The target was a winged helix-turn-helix transcriptional regulator from Bacillota.

Target sequence: MENISKLNAAIYRNAQSIMNFKLRDLDIKSGQHDFFYVISKIEGISQKELSEHLYIGKSTTAKAVKSLVENGYVKRVKDQKDKRIYKLYLTDKGKEISFKIEATFLELVSTFSKCLSDKEEEQTLQALKKILNTLHEEKNKINSDID

Starting minibinder sequence: SHPHKRRIAREFRRLIQEAHDRAADNLQRAKEVAEAGLDGAEEERQRLIAKAKDNREWAKRYAEFLKEVEAQID

No binding experiments underlie this account; every structure and outcome is a computed prediction.

The first mutant carried E18V, in the binder's first helix, where the glutamate lay near the like-charged E102 of the target. Should this mutation be made, the prediction ran, recognition would continue unaltered. The valine rested against target F99, but trading a possible repulsion for a small hydrophobic contact apparently gained little. The starting design remained the baseline.

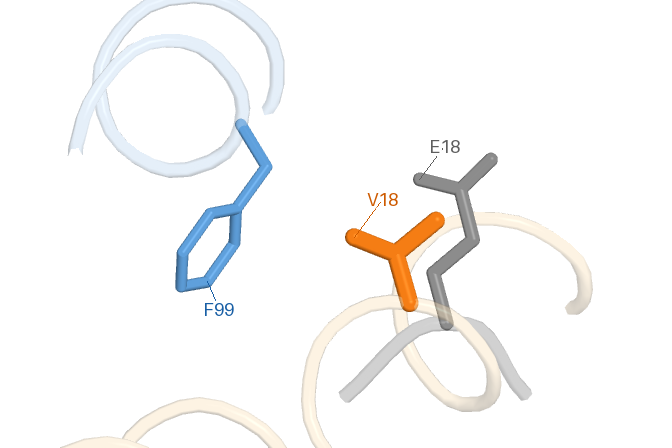
Binder mutation E18V beside target F99, with the old side chain gray, the new one orange and target residues blue. These views use one predicted model apiece and draw its polar contacts as dashes; only those that persist from model to model count as bonds in the text.

The next mutant combined F12K and V69L. In the first helix, F12 lay against target L106, E107 and S110; in the second, V69 only grazed S110. The bottom line was poorer predicted binding, and both were dropped. The lysine reached only L106, the leucine remained marginal, and binder H4 lost its hold on target D118. Removing the aromatic ring was the likelier cause, although the pair could not establish that.

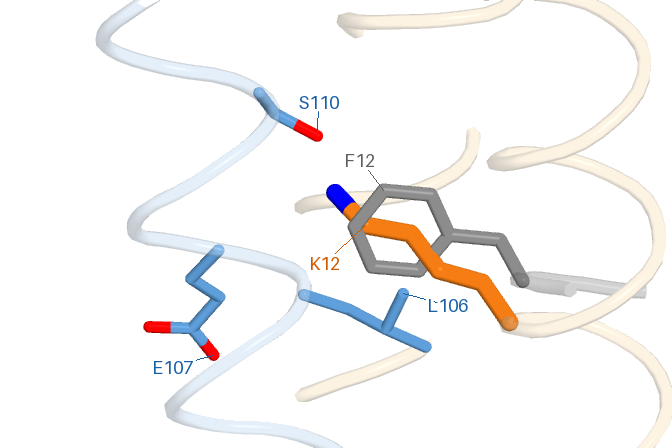
F12K with target L106, E107 and S110.

H2S altered the binder's N-terminal loop, where the histidine touched target D118. The predicted verdict: no change in binding. Serine formed side-chain and backbone hydrogen bonds with D118, perhaps worth little at an exposed chain end, and was not retained.

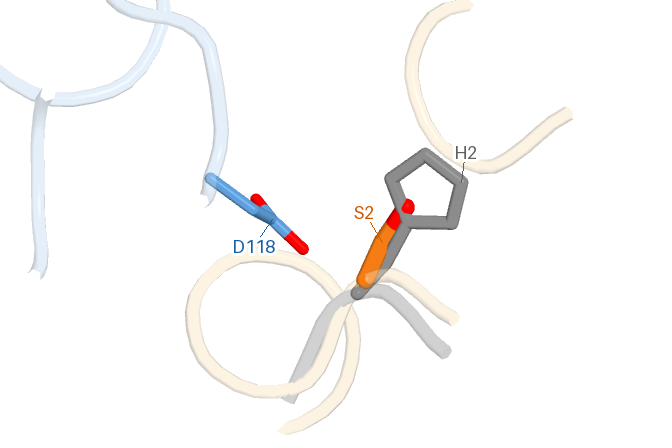
H2S beside target D118.

K5L replaced a first-helix lysine that hydrogen-bonded to the backbone of target S113 and L116 and formed a salt bridge with D118. What this mutant did to modelled binding was reduce it, so the lysine stayed. Leucine leaned on target S110 and S113, while binder H4 lost its bonds to D118 and E122. A hydrocarbon side chain presumably could not replace an amino group among backbone carbonyls and an acid.

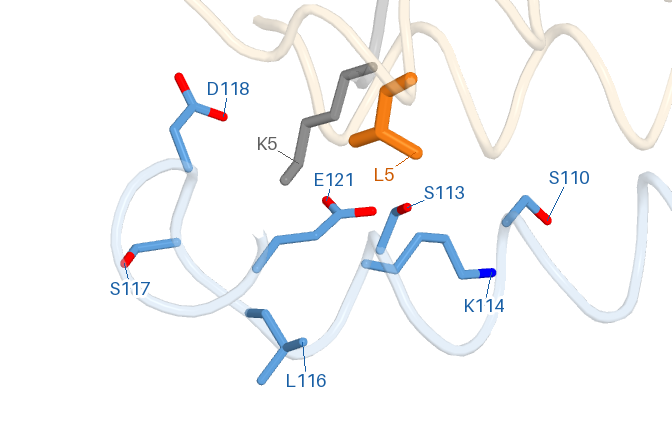
K5L with target S113, L116, D118 and nearby residues.

Q72I changed a glutamine near the end of the second helix that touched target K114. For this mutant, predicted binding was steady. Isoleucine made the same contact, and a new salt bridge from binder K5 to target E121 brought no evident benefit. The baseline stood.

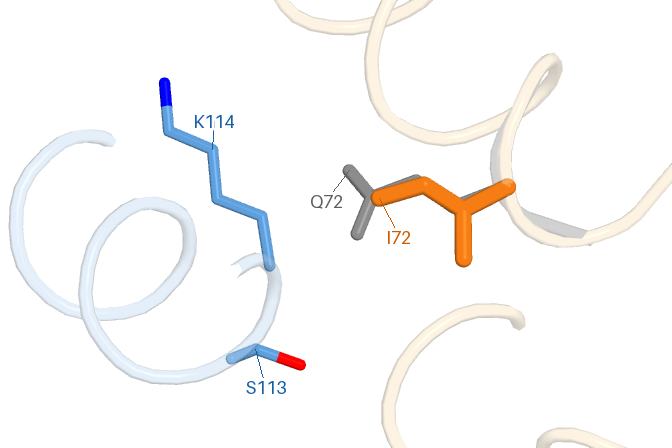
Q72I beside target S113 and K114.

D54S removed a second-helix aspartate that paired with target K100. With this mutation, recognition was expected to continue unaltered. Serine made no lasting contact, suggesting that the salt bridge had contributed little, as is common where water competes for charges. The mutation was not adopted.

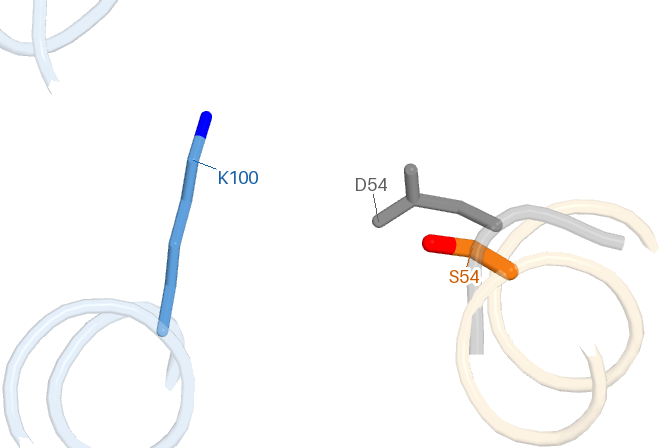
D54S beside target K100.

N55Y changed the neighbouring asparagine, which had no consistent contact with the target. The bottom line was greatly improved predicted binding, and this mutant became the baseline. The tyrosine settled against target F99, probably because its long aromatic side chain could cover hydrophobic surface beyond the reach of asparagine. Elsewhere, binder L15 gained contact with target L106, K5 paired with E121, and Q72 exchanged its packing on K114 for a hydrogen bond to that residue's backbone.

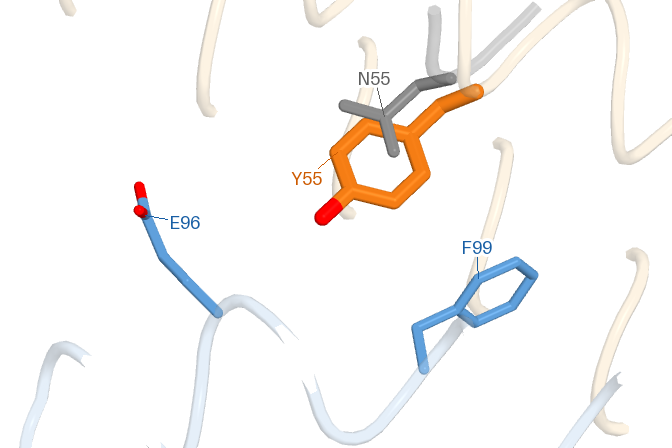
N55Y with target E96 and F99.

R14Q and R22N together removed two first-helix arginines. R14 paired with target E102, though near the positive K41; R22 lay against target F99 and hydrogen-bonded to S98 and the backbone of K95. The predicted result: a worse binder, which was discarded. The glutamine made no lasting contact, the asparagine only brushed F99, and the salt bridge from binder K51 to target E96 disappeared. The shorter side chains seemed to lack the necessary reach, though their separate effects were unknown.

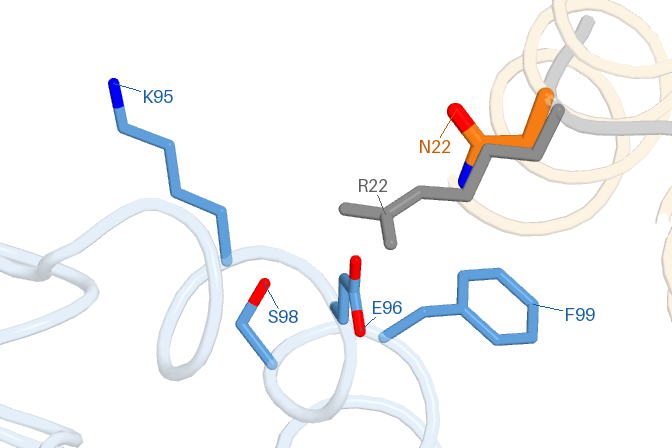
R22N with target K95, E96, S98 and F99.

K5R exchanged one positive residue for another. In this baseline, the lysine bonded to target S113, the L116 backbone, D118 and E121. What the mutation did to predicted binding was reduce it sharply, and it was rejected. Arginine kept L116 and the D118 salt bridge but lost S113 and E121, and binder H4 again let go of D118. Taken with K5L, this suggested that the site needed lysine's compact amino group as well as its charge.

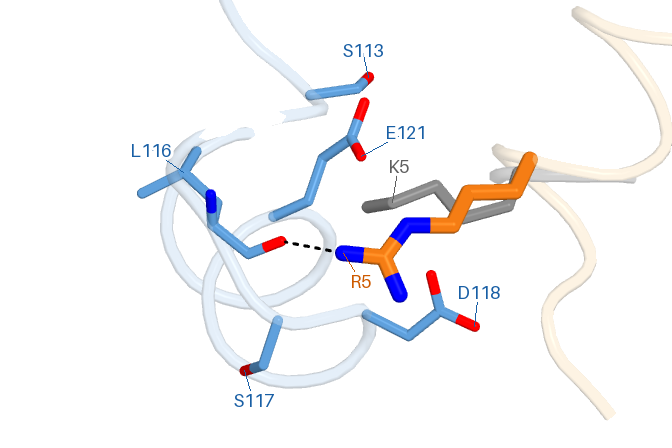
K5R with target S113, L116, S117, D118 and E121.

Another mutant joined E11V, where the binder's glutamate touched target L106, with F65I, where its phenylalanine touched target E107. For this pair, computed binding was much lower, and neither was kept. Both replacements retained those contacts, although binder K5 lost bonds to target S113 and E121. Beta-branched residues are relatively unfavorable in helices and might have disturbed both, but the local contacts did not explain so large a loss.

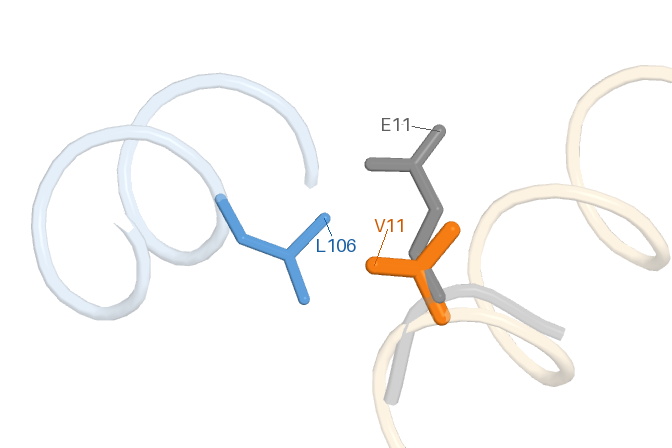
E11V beside target L106.

W58M and Y62E replaced two aromatics in the second helix. W58 lay against target F99 and K100, while Y62 touched F99, A103 and E107 and hydrogen-bonded to E107. Should both be made, the model indicated, recognition would improve, so they joined N55Y in a new baseline. Methionine kept the F99 contact, and glutamate touched A103 and E107 despite sharing the latter's charge. Relief of crowding near binder Y55 was conceivable, but the contacts offered no clear explanation, and neither mutation could be credited alone.

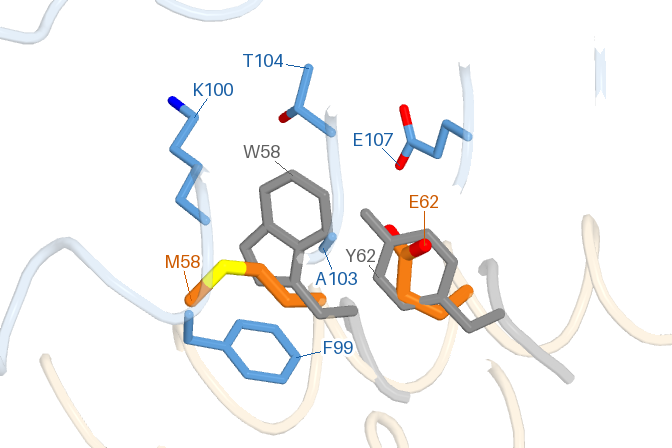
W58M and Y62E with target F99, K100, A103, T104 and E107.

M58F put a ring in place of the methionine that touched target F99. The bottom line was poorer predicted binding, so methionine stayed. Phenylalanine reached both F99 and A103, but binder R22 lost its hydrogen bonds to target K95 and S98. Consistent with the earlier gain when tryptophan was among the residues replaced, a flexible side chain seemed to fit here better than a rigid ring.

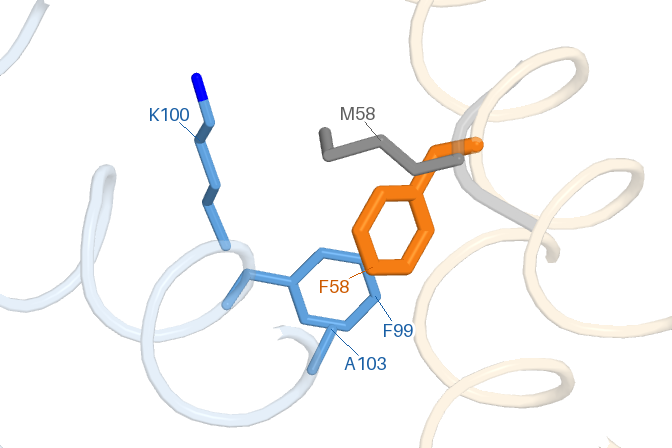
M58F with target F99, K100 and A103.

H4N was paired with E62L. Binder H4 touched target D118, E121 and E122, hydrogen-bonding to D118 through its backbone and also to E122; binder E62 sat against A103 and E107. The computed verdict: no change in binding. Asparagine preserved the D118 and E121 contacts but lost E122, while leucine touched F99 and A103. Either both mutations were tolerated or their effects cancelled, and the baseline was unchanged.

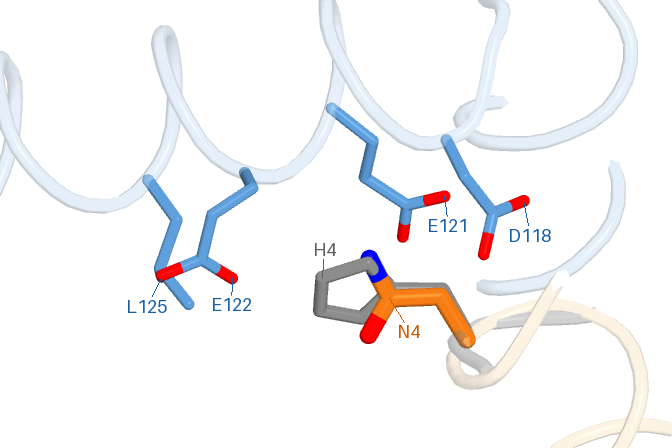
H4N with target D118, E121, E122 and L125.

E62L was then combined with F65K, changing two binder residues that touched target E107. What this mutant did to predicted binding was essentially nothing, and it was not carried forward. Leucine touched only F99, and lysine formed no lasting contact, even with the acidic E107 nearby. Neither the glutamate nor the ring appeared indispensable.

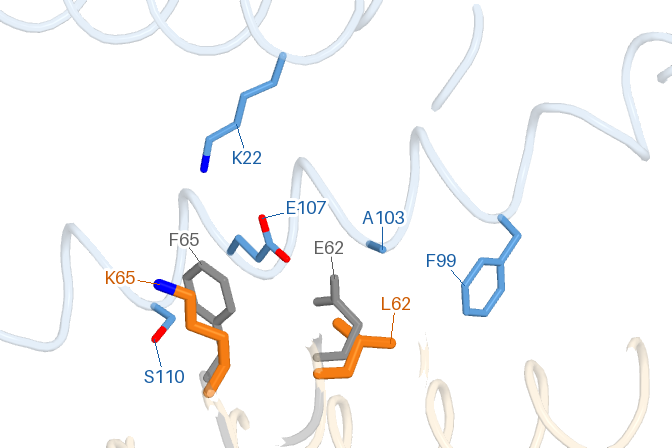
E62L and F65K with target K22, F99, A103, E107 and S110.

F12L replaced the binder phenylalanine that now spanned target L106 and S110. For this mutant, modelled binding was much lower, and it was rejected. Leucine held only L106, and binder H4 lost contact with target D118 and E122. Hydrophobicity alone was apparently insufficient; the ring may also have kept the start of the first helix in position.

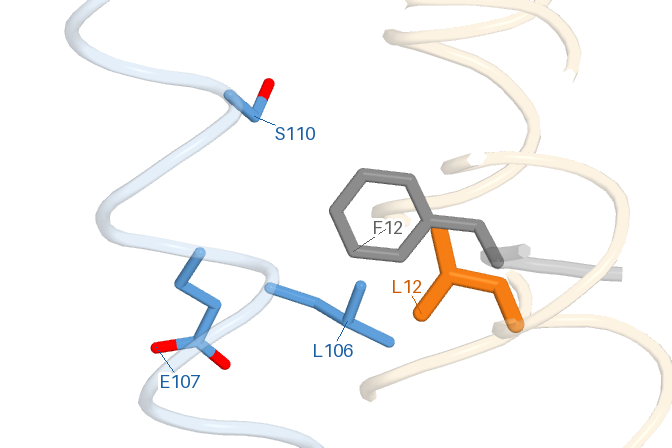
F12L with target L106, E107 and S110.

R22Y and E68H came together. Binder R22 touched target F99 and hydrogen-bonded to K95 and S98, while E68, in the second helix, paired with target K114. With both mutations, recognition was predicted to deteriorate, so neither was retained. Tyrosine kept F99 but neither hydrogen bond, and histidine made no lasting contact. As with R22N, losing arginine's polar bonds was a plausible cause, but here the broken K114 salt bridge could also have mattered.

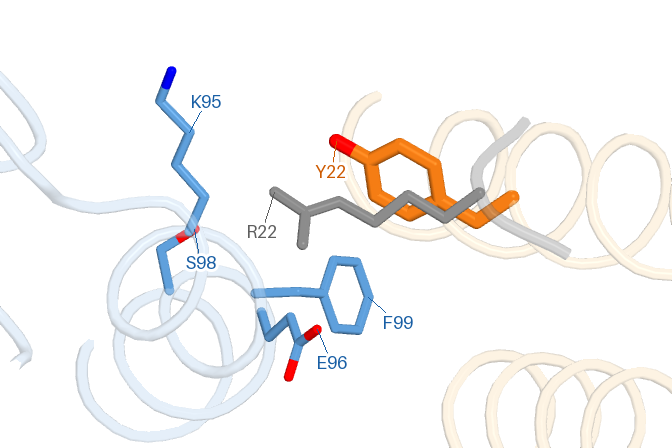
R22Y with target K95, E96, S98 and F99.

F12A cut the binder side chain lying on target L106 and S110 down to a methyl group. The bottom line was poorer predicted binding, and phenylalanine stayed. Alanine scarcely reached L106, and binder H4 again lost D118 and E122. Binder I8 and F65 gained contact with L106, perhaps partly filling the gap, which could explain why alanine cost less than leucine.

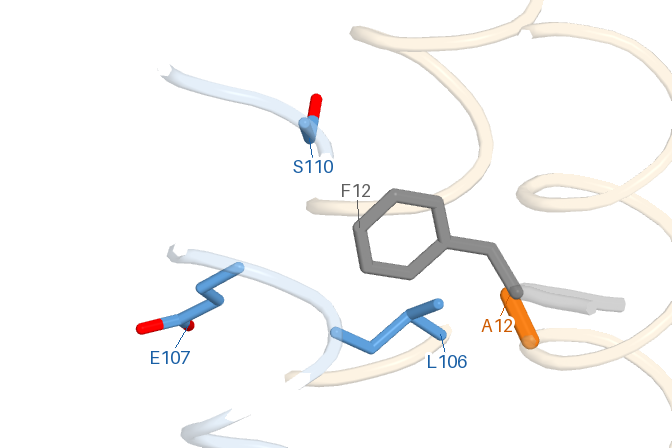
F12A with target L106, E107 and S110.

The best design therefore carried N55Y, W58M and Y62E. It was predicted to bind far better than the starting design, with a confidently modelled interface.

Its sequence: SHPHKRRIAREFRRLIQEAHDRAADNLQRAKEVAEAGLDGAEEERQRLIAKAKDYREMAKREAEFLKEVEAQID

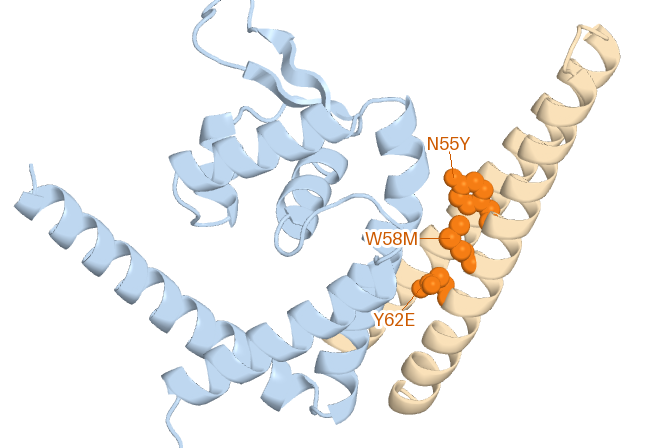
The whole final complex, with the target pale blue, the binder pale orange and side chains that differ from the start as orange spheres.

The predictions favored a binder that covered the target's helical face from F99 to S110 and anchored itself near D118. Around target F99, they favored tyrosine at binder position 55 and flexible methionine over phenylalanine at 58, alongside L15 and A19. R22 added hydrogen bonds to target K95 and S98 and seemed worth keeping, though it was never changed alone. Target L106 and S110 called for phenylalanine at binder position 12, and the polar site formed by target S113, L116 and D118 called for lysine at position 5.

Binder positions 2, 18, 54 and 72 tolerated substitution, as did 62 within pairs, and extra contacts there brought no predicted gain. The changes to avoid were smaller or charged residues at 12, leucine or even arginine at 5, a ring at 58, valine at 11 combined with isoleucine at 65, and replacing R22 together with R14 or E68.